Q: The target is a bacterial 1,4-dihydroxy-2-naphthoyl-CoA hydrolase: MCSGAGEGPVTEIELAVRSTDLDADQVVNNAVFFMYFEQARLAHLRRLGIDWSPRAFAIAATEARFLAPVSYPETLRVRAWTKQVGNSSFSLAFEAVRASDGARVAEGSSVQVWLDGNGQPCPLPDAVRRALESSLGRDP

The starting design is a 66-residue minibinder: SPPPGPTIRLDYDPKTGNVKLVAVYKDPKGKEIVVKGEVKAVKQDDLNQVWLDFNEKVKASEAANA

In silico complex, binder last:
Amino acid sequence: MCSGAGEGPVTEIELAVRSTDLDADQVVNNAVFFMYFEQARLAHLRRLGIDWSPRAFAIAATEARFLAPVSYPETLRVRAWTKQVGNSSFSLAFEAVRASDGARVAEGSSVQVWLDGNGQPCPLPDAVRRALESSLGRDP
Amino acid sequence: SPPPGPTIRLDYDPKTGNVKLVAVYKDPKGKEIVVKGEVKAVKQDDLNQVWLDFNEKVKASEAANA
């Protein structure tokens, strides 16, 4: 259930692992997945037509579980979808798979809180809410 | 299949900049290990670095309990 740009609830991007992503054990440092998921998050919001500024939302929570090691050179398919839409917040789910064999290598989630011009939590704008709700749930 | 790797969670309060971190994993004997962190007054732009630093702490814990 992966789609290219503009289709379905799941956004998928491809990321080439960089040699600088590796730790001393020559596998991708687990912390780097936070950045891979960030790229998938931004791609997801862009695909939904959500116009955001650098301070439109804050990350209130993020979580990751690391399932299999990843090395270099490899390509990952990183997926994002909307898990839940609240009043001032929304949560996303993430999954990363190794492109060569389809193995799941990581999964995660994040909570974003929308901010007003003073940096305070505020209700999601109607257009943002509608866009996120149109992508609710991953239909496996 | 191999057992799941660690679960790592970060919670951030944008009003105060306070970050709380927790990781949970099982050592080779099946004992649950909890690693915690807290960092104050973190700017949102610095969350990646906080995440990086904490994950290094988790790796060190895993090595110590291997």

How does it sit on the target?

A: All structures and outcomes here are computed by a model, not measured. The binder's first strand pairs with a target strand through backbone hydrogen bonds to Ala60, Thr62, Ala64 and Phe66. The binder's helix covers a hydrophobic patch formed by target Ala31, Phe34 and Met35. Binder Arg9, Asp45 and Lys59 form salt bridges with target Glu63, Arg55 and Asp23, respectively.

Q: What do the binder edits p.Pro3Tyr and p.Thr7Ile do in the first trial?

A: The design ranks better and becomes the incumbent, the base for further edits. In the binder's opening loop, Pro3 had no stable contact, whereas Tyr3 lies against target Phe66, Leu67, Ala68 and Pro69. On the strand, Ile7 keeps threonine's contact with target Glu63 and adds Arg65. Either edit could help by burying more surface.

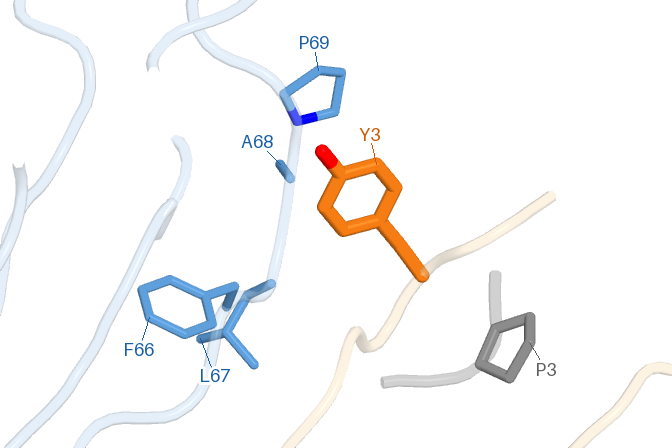
The p.Pro3Tyr edit, with the old side chain in gray, the new in orange, and target Phe66, Leu67, Ala68 and Pro69 in blue. Throughout, dashed lines are the polar contacts of just the one model drawn; the text follows the consensus of the predictions, so the two can differ.

Q: What about p.Pro14Ile, p.Asn48Gln and p.Leu52Phe?

A: The modelled interaction gets stronger, and all three are carried forward. Binder loop residue 14 now reaches beyond target Ala58 to Val113 and Pro121. On the helix, Gln48 adds target Phe34 to its Met35 contact, and Phe52 adds target Val32 to Ala31 and Met35. The larger side chains plausibly cover these nonpolar surfaces more fully, though their contributions cannot be separated.

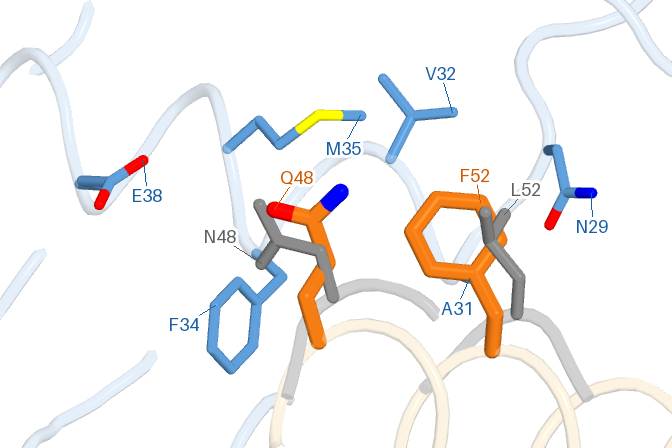
The p.Leu52Phe and p.Asn48Gln edits beside target Ala31, Val32, Phe34 and Met35.

Q: And p.Ile7Ala with p.Trp51Phe?

A: The ranking is about the same, so the incumbent stays. Binder Ala7 loses target Glu63 but still meets Arg65. On the helix, Phe51 keeps target Phe34 and Thr62 while giving up Ala64 and Ala31, including tryptophan's hydrogen bond to the Ala31 backbone. Those contacts appear dispensable, perhaps because binder Gln48 takes over the bond.

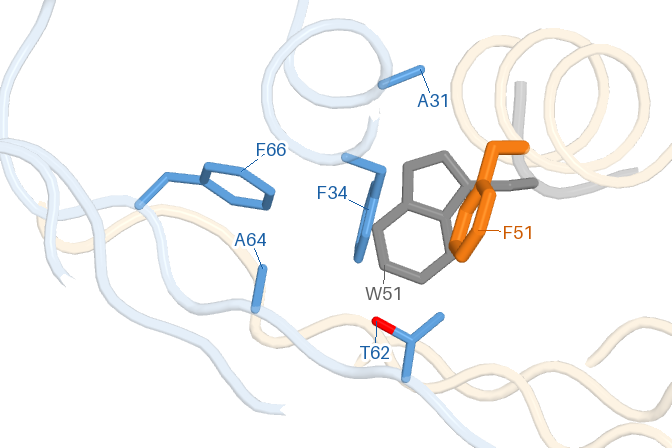
The p.Trp51Phe edit among target Ala31, Phe34, Thr62 and Ala64.

Q: How do p.Leu47Gly and p.Asn55Leu fare?

A: They rank far worse and are dropped. Binder Leu55 adds target Asn30 to its Ala31 contact, but Gly47 loses leucine's glancing contact with target Ile59, and binder Gln44 lets go of Ile59 too. Glycine may destabilize the helix, or position 55 may need a polar group.

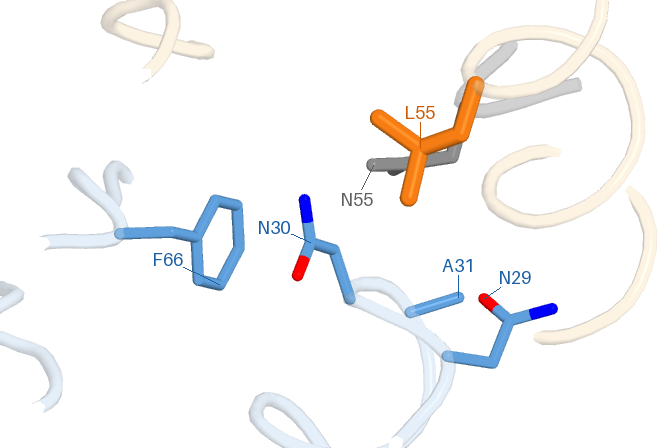
The p.Asn55Leu edit near target Asn29, Asn30 and Ala31.

Q: What happens with p.Tyr12Gly, p.Leu47Ile and p.Phe52Tyr?

A: This design underperforms in silico and is set aside. Binder Gly12 keeps the backbone bond to target Ala60 but has no side chain to rest on it, and glycine generally suits strands poorly. Binder Ile47 only grazes target Ile59, as leucine did. Binder Tyr52 adds target Asn29, while its helix neighbors Gln48 and Trp51 lose contacts. Either a looser strand or a disturbed helix could be responsible.

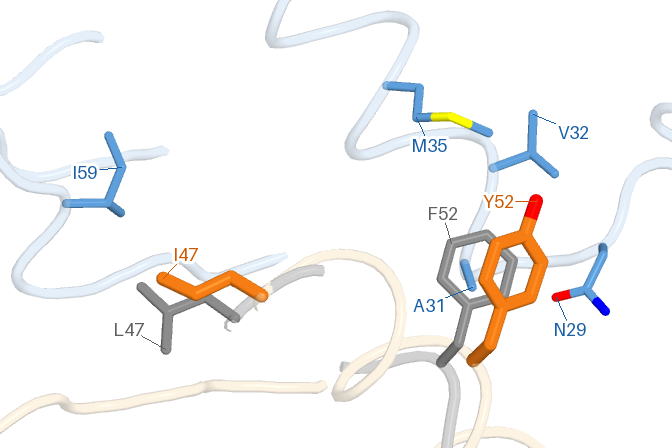
The p.Phe52Tyr and p.Leu47Ile edits with target Asn29, Val32, Met35 and Ile59.

Q: What of p.Leu10Tyr and p.Phe52Ile?

A: By the model, binding is less likely, so neither is kept. On the strand, Tyr10 retains the backbone bond to target Thr62 and now leans against that residue. Binder Ile52 holds only target Met35, losing Ala31 and Val32. The phenyl ring's reach may be missed, or tyrosine may be too bulky at position 10.

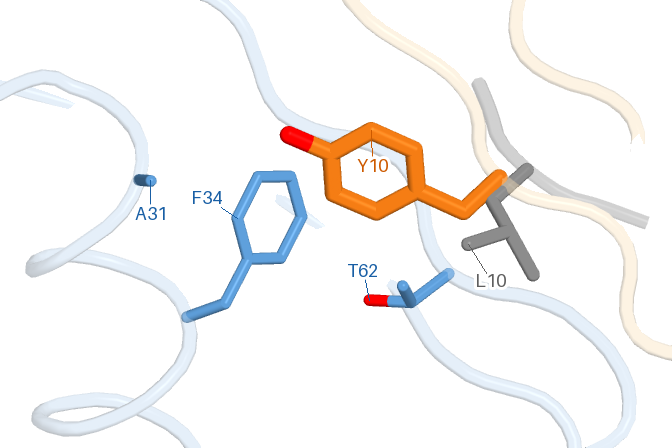
The p.Leu10Tyr edit beside target Ala31, Phe34 and Thr62.

Q: And p.Ile8Lys, p.Asn55Met and p.Glu56Met?

A: The modelled interaction gets much weaker, and the incumbent stands. The edited residues' contacts do not explain it: binder Lys8 still meets target Ala64 and Phe66, Met55 meets target Ala31, and Met56 brushes target Asn29. Elsewhere, binder Gln44 and Trp51 lose hydrogen bonds. A charge against nonpolar Phe66 could be costly, as could replacing Asn55.

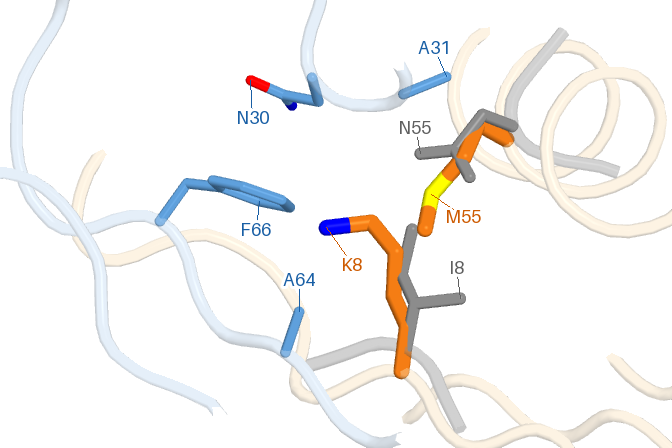
The p.Ile8Lys and p.Asn55Met edits with target Asn30, Ala31, Ala64 and Phe66.

Q: What comes of p.Tyr3Pro, p.Ile7Thr and p.Ile14Pro, which restore starting residues?

A: The result ranks worse and is discarded. Binder Pro3 only skims target Leu67, where tyrosine spanned Phe66 through Pro69. Binder Thr7 loses target Arg65, and Pro14 loses target Val113 and Pro121. This suggests that coverage at one or both ends of the strand matters.

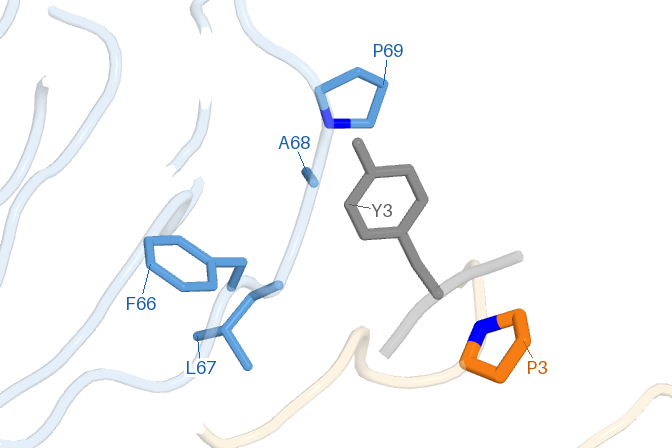
The p.Tyr3Pro edit beside target Phe66, Leu67, Ala68 and Pro69.

Q: How about p.Tyr12Glu with p.Asp45Phe?

A: The pair underperforms the incumbent in silico and is not adopted. Binder Glu12 keeps tyrosine's contacts with target Ala60. On the helix, Asp45 has no lasting contact in this incumbent, and Phe45 finds none. Binder Gln44, Gln48 and Trp51 lose contacts, but the cause is unclear.

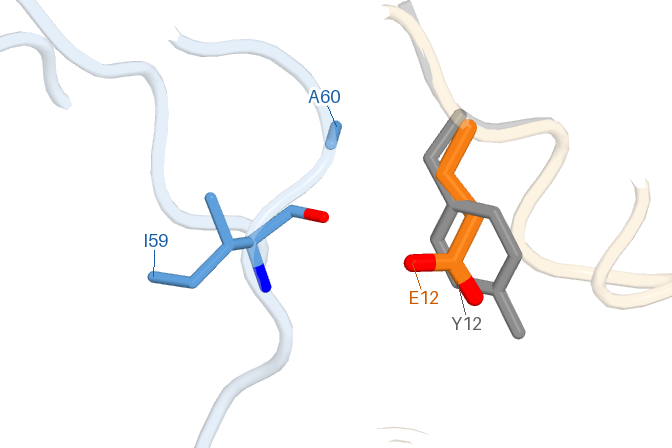
The p.Tyr12Glu edit next to target Ile59 and Ala60.

Q: What do p.Tyr3Phe and p.Gln44Ile do?

A: Predicted binding is essentially unchanged, and the incumbent remains. Binder Phe3 loses target Phe66 but still covers Leu67 through Pro69. On the helix, Ile44 keeps target Ala58 but loses Ile59, including the hydrogen bond to its backbone. Neither the hydroxyl nor the amide seems essential.

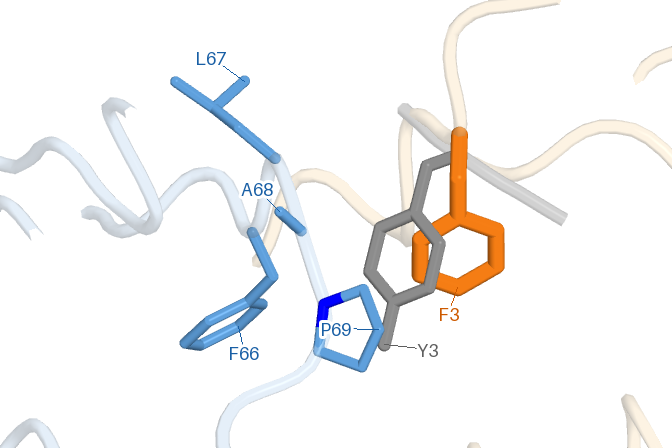
The p.Tyr3Phe edit against target Phe66, Leu67, Ala68 and Pro69.

Q: And p.Ile7Thr alone?

A: It ranks about level, so Ile7 stays. Threonine touches target Glu63 but not Arg65, with no evident cost. By inference, Tyr3 probably mattered more than Ile7 in the first trial.

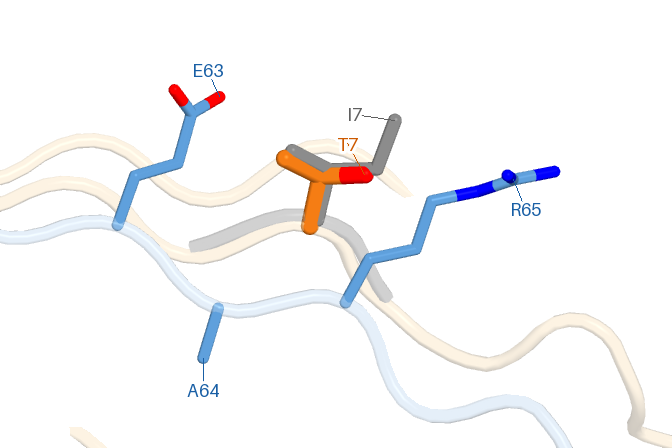
The p.Ile7Thr edit beside target Glu63, Ala64 and Arg65.

Q: And p.Trp51Leu alone?

A: It outperforms the incumbent in silico and replaces it. Tryptophan touched target Ala31, Phe34, Thr62 and Ala64, while leucine touches only Phe34. Its binder neighbors adjust, however: Ile8 reaches target Phe34, Gln48 trades Phe34 for a hydrogen bond to the target's Ala31 backbone, and Phe52 gains target Asn29. A compact aliphatic side chain may let helix and strand settle better than either aromatic ring does.

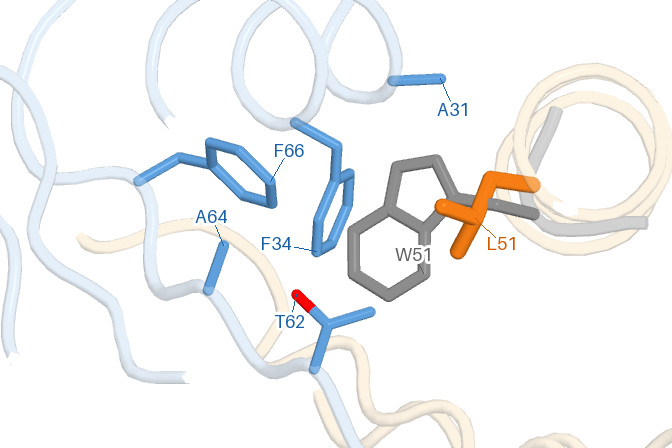
The p.Trp51Leu edit among target Ala31, Phe34, Thr62 and Ala64.

Q: What does p.Tyr12Lys do?

A: The model finds binding about as likely as before, so Tyr12 stays. Lysine preserves both the backbone bond and the side-chain contact with target Ala60, suggesting that no ring is needed here.

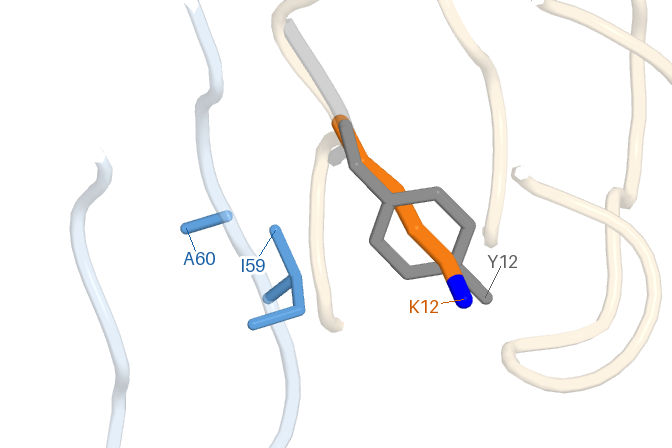
The p.Tyr12Lys edit next to target Ile59 and Ala60.

Q: How do p.Ile8Met, p.Tyr12Arg and p.Asp45Leu compare?

A: They roughly tie with the incumbent, which is retained. Binder Met8 preserves isoleucine's nonpolar contacts with target Phe34 and Phe66, and Arg12 keeps only the backbone bond to target Ala60. Binder Leu45 loses the salt bridge that Asp45 makes with target Arg55 in this incumbent, apparently at little cost.

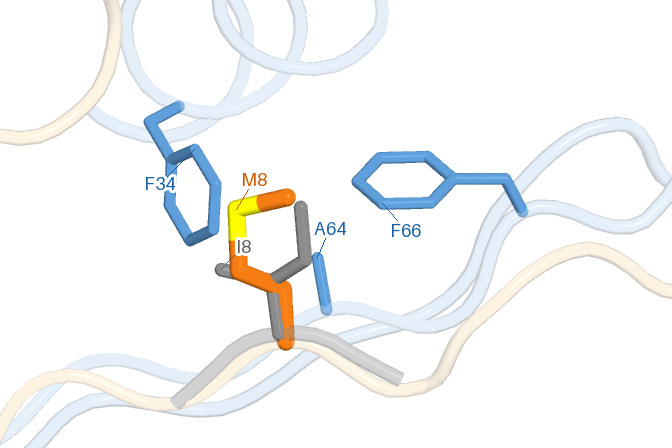
The p.Ile8Met edit with target Phe34, Ala64 and Phe66.

Q: What about p.Ile7Val and p.Gln48Arg?

A: The modelled interaction holds steady, and neither is carried forward. Like isoleucine, binder Val7 touches target Glu63 and Arg65. Binder Arg48 stays on target Met35 and exchanges the Ala31 hydrogen bond for a salt bridge with target Glu38, possibly an even trade.

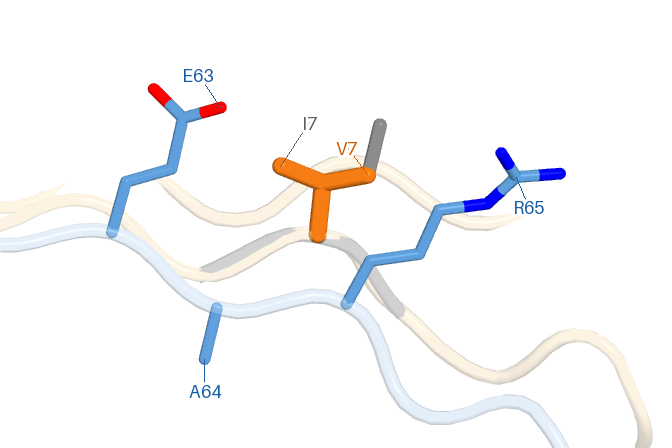
The p.Ile7Val edit beside target Glu63, Ala64 and Arg65.

Q: And p.Ile14Met, p.Asp45Tyr and p.Glu56Asn?

A: The ranking hardly moves, leaving the incumbent in place. Binder Met14 covers target Ala58, Val113 and Pro121, as isoleucine did. Binder Tyr45 gives up the bridge to target Arg55, and Asn56 loses a faint contact with target Asn29, so both interactions look peripheral.

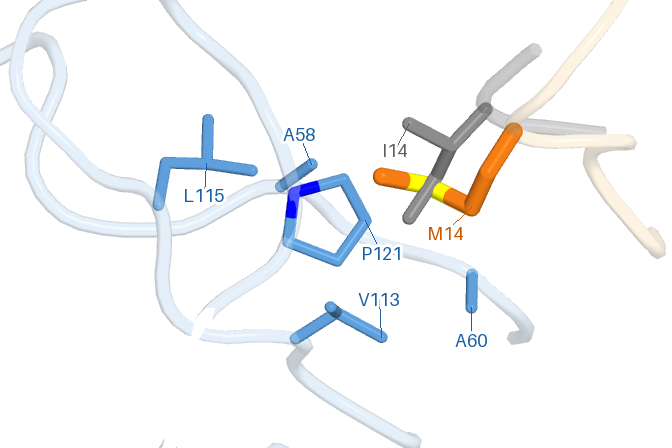
The p.Ile14Met edit near target Ala58, Val113 and Pro121.

Q: Which design is best overall?

A: The one carrying p.Pro3Tyr, p.Thr7Ile, p.Pro14Ile, p.Asn48Gln, p.Trp51Leu and p.Leu52Phe ranks far better than the start and has a confidently predicted interface. Its sequence is: SPYPGPIIRLDYDIKTGNVKLVAVYKDPKGKEIVVKGEVKAVKQDDLQQVLFDFNEKVKASEAANA

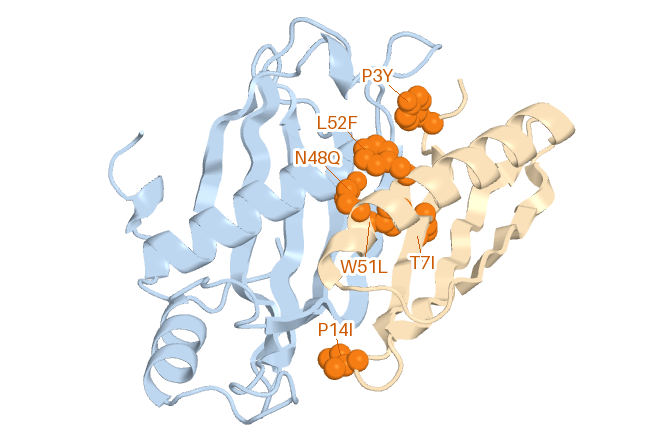
The whole final complex, with the target in pale blue, the binder in pale orange, and side chains that differ from the start as orange spheres.

Q: What does this target want from a binder?

A: The predictions favor a strand paired with the target's backbone from Ala60 to Phe66, with nonpolar cover at its ends. That means an aromatic ring at binder position 3, over target Leu67 to Pro69, and isoleucine or methionine at 14, against target Val113 and Pro121. Binder position 8 suits a hydrophobic side chain facing target Phe34 and Phe66.

On the binder's helix, they favor leucine at 51 against target Phe34, the only gain traced to a single edit. Phenylalanine at 52 and glutamine or arginine at 48 appear to suit the patch around target Met35. Binder positions 7 and 45 are permissive, and 12 accepts tyrosine, lysine or arginine.

The predictions argue against lysine at binder position 8, tyrosine at 10, glycine or glutamate at 12, glycine at 47, and isoleucine or tyrosine at 52. They also favor keeping binder Asn55, which hydrogen-bonds to target Asn29 and is replaced in both of the largest declines. Each of these cautions is tentative, because it rests on edits made in combination.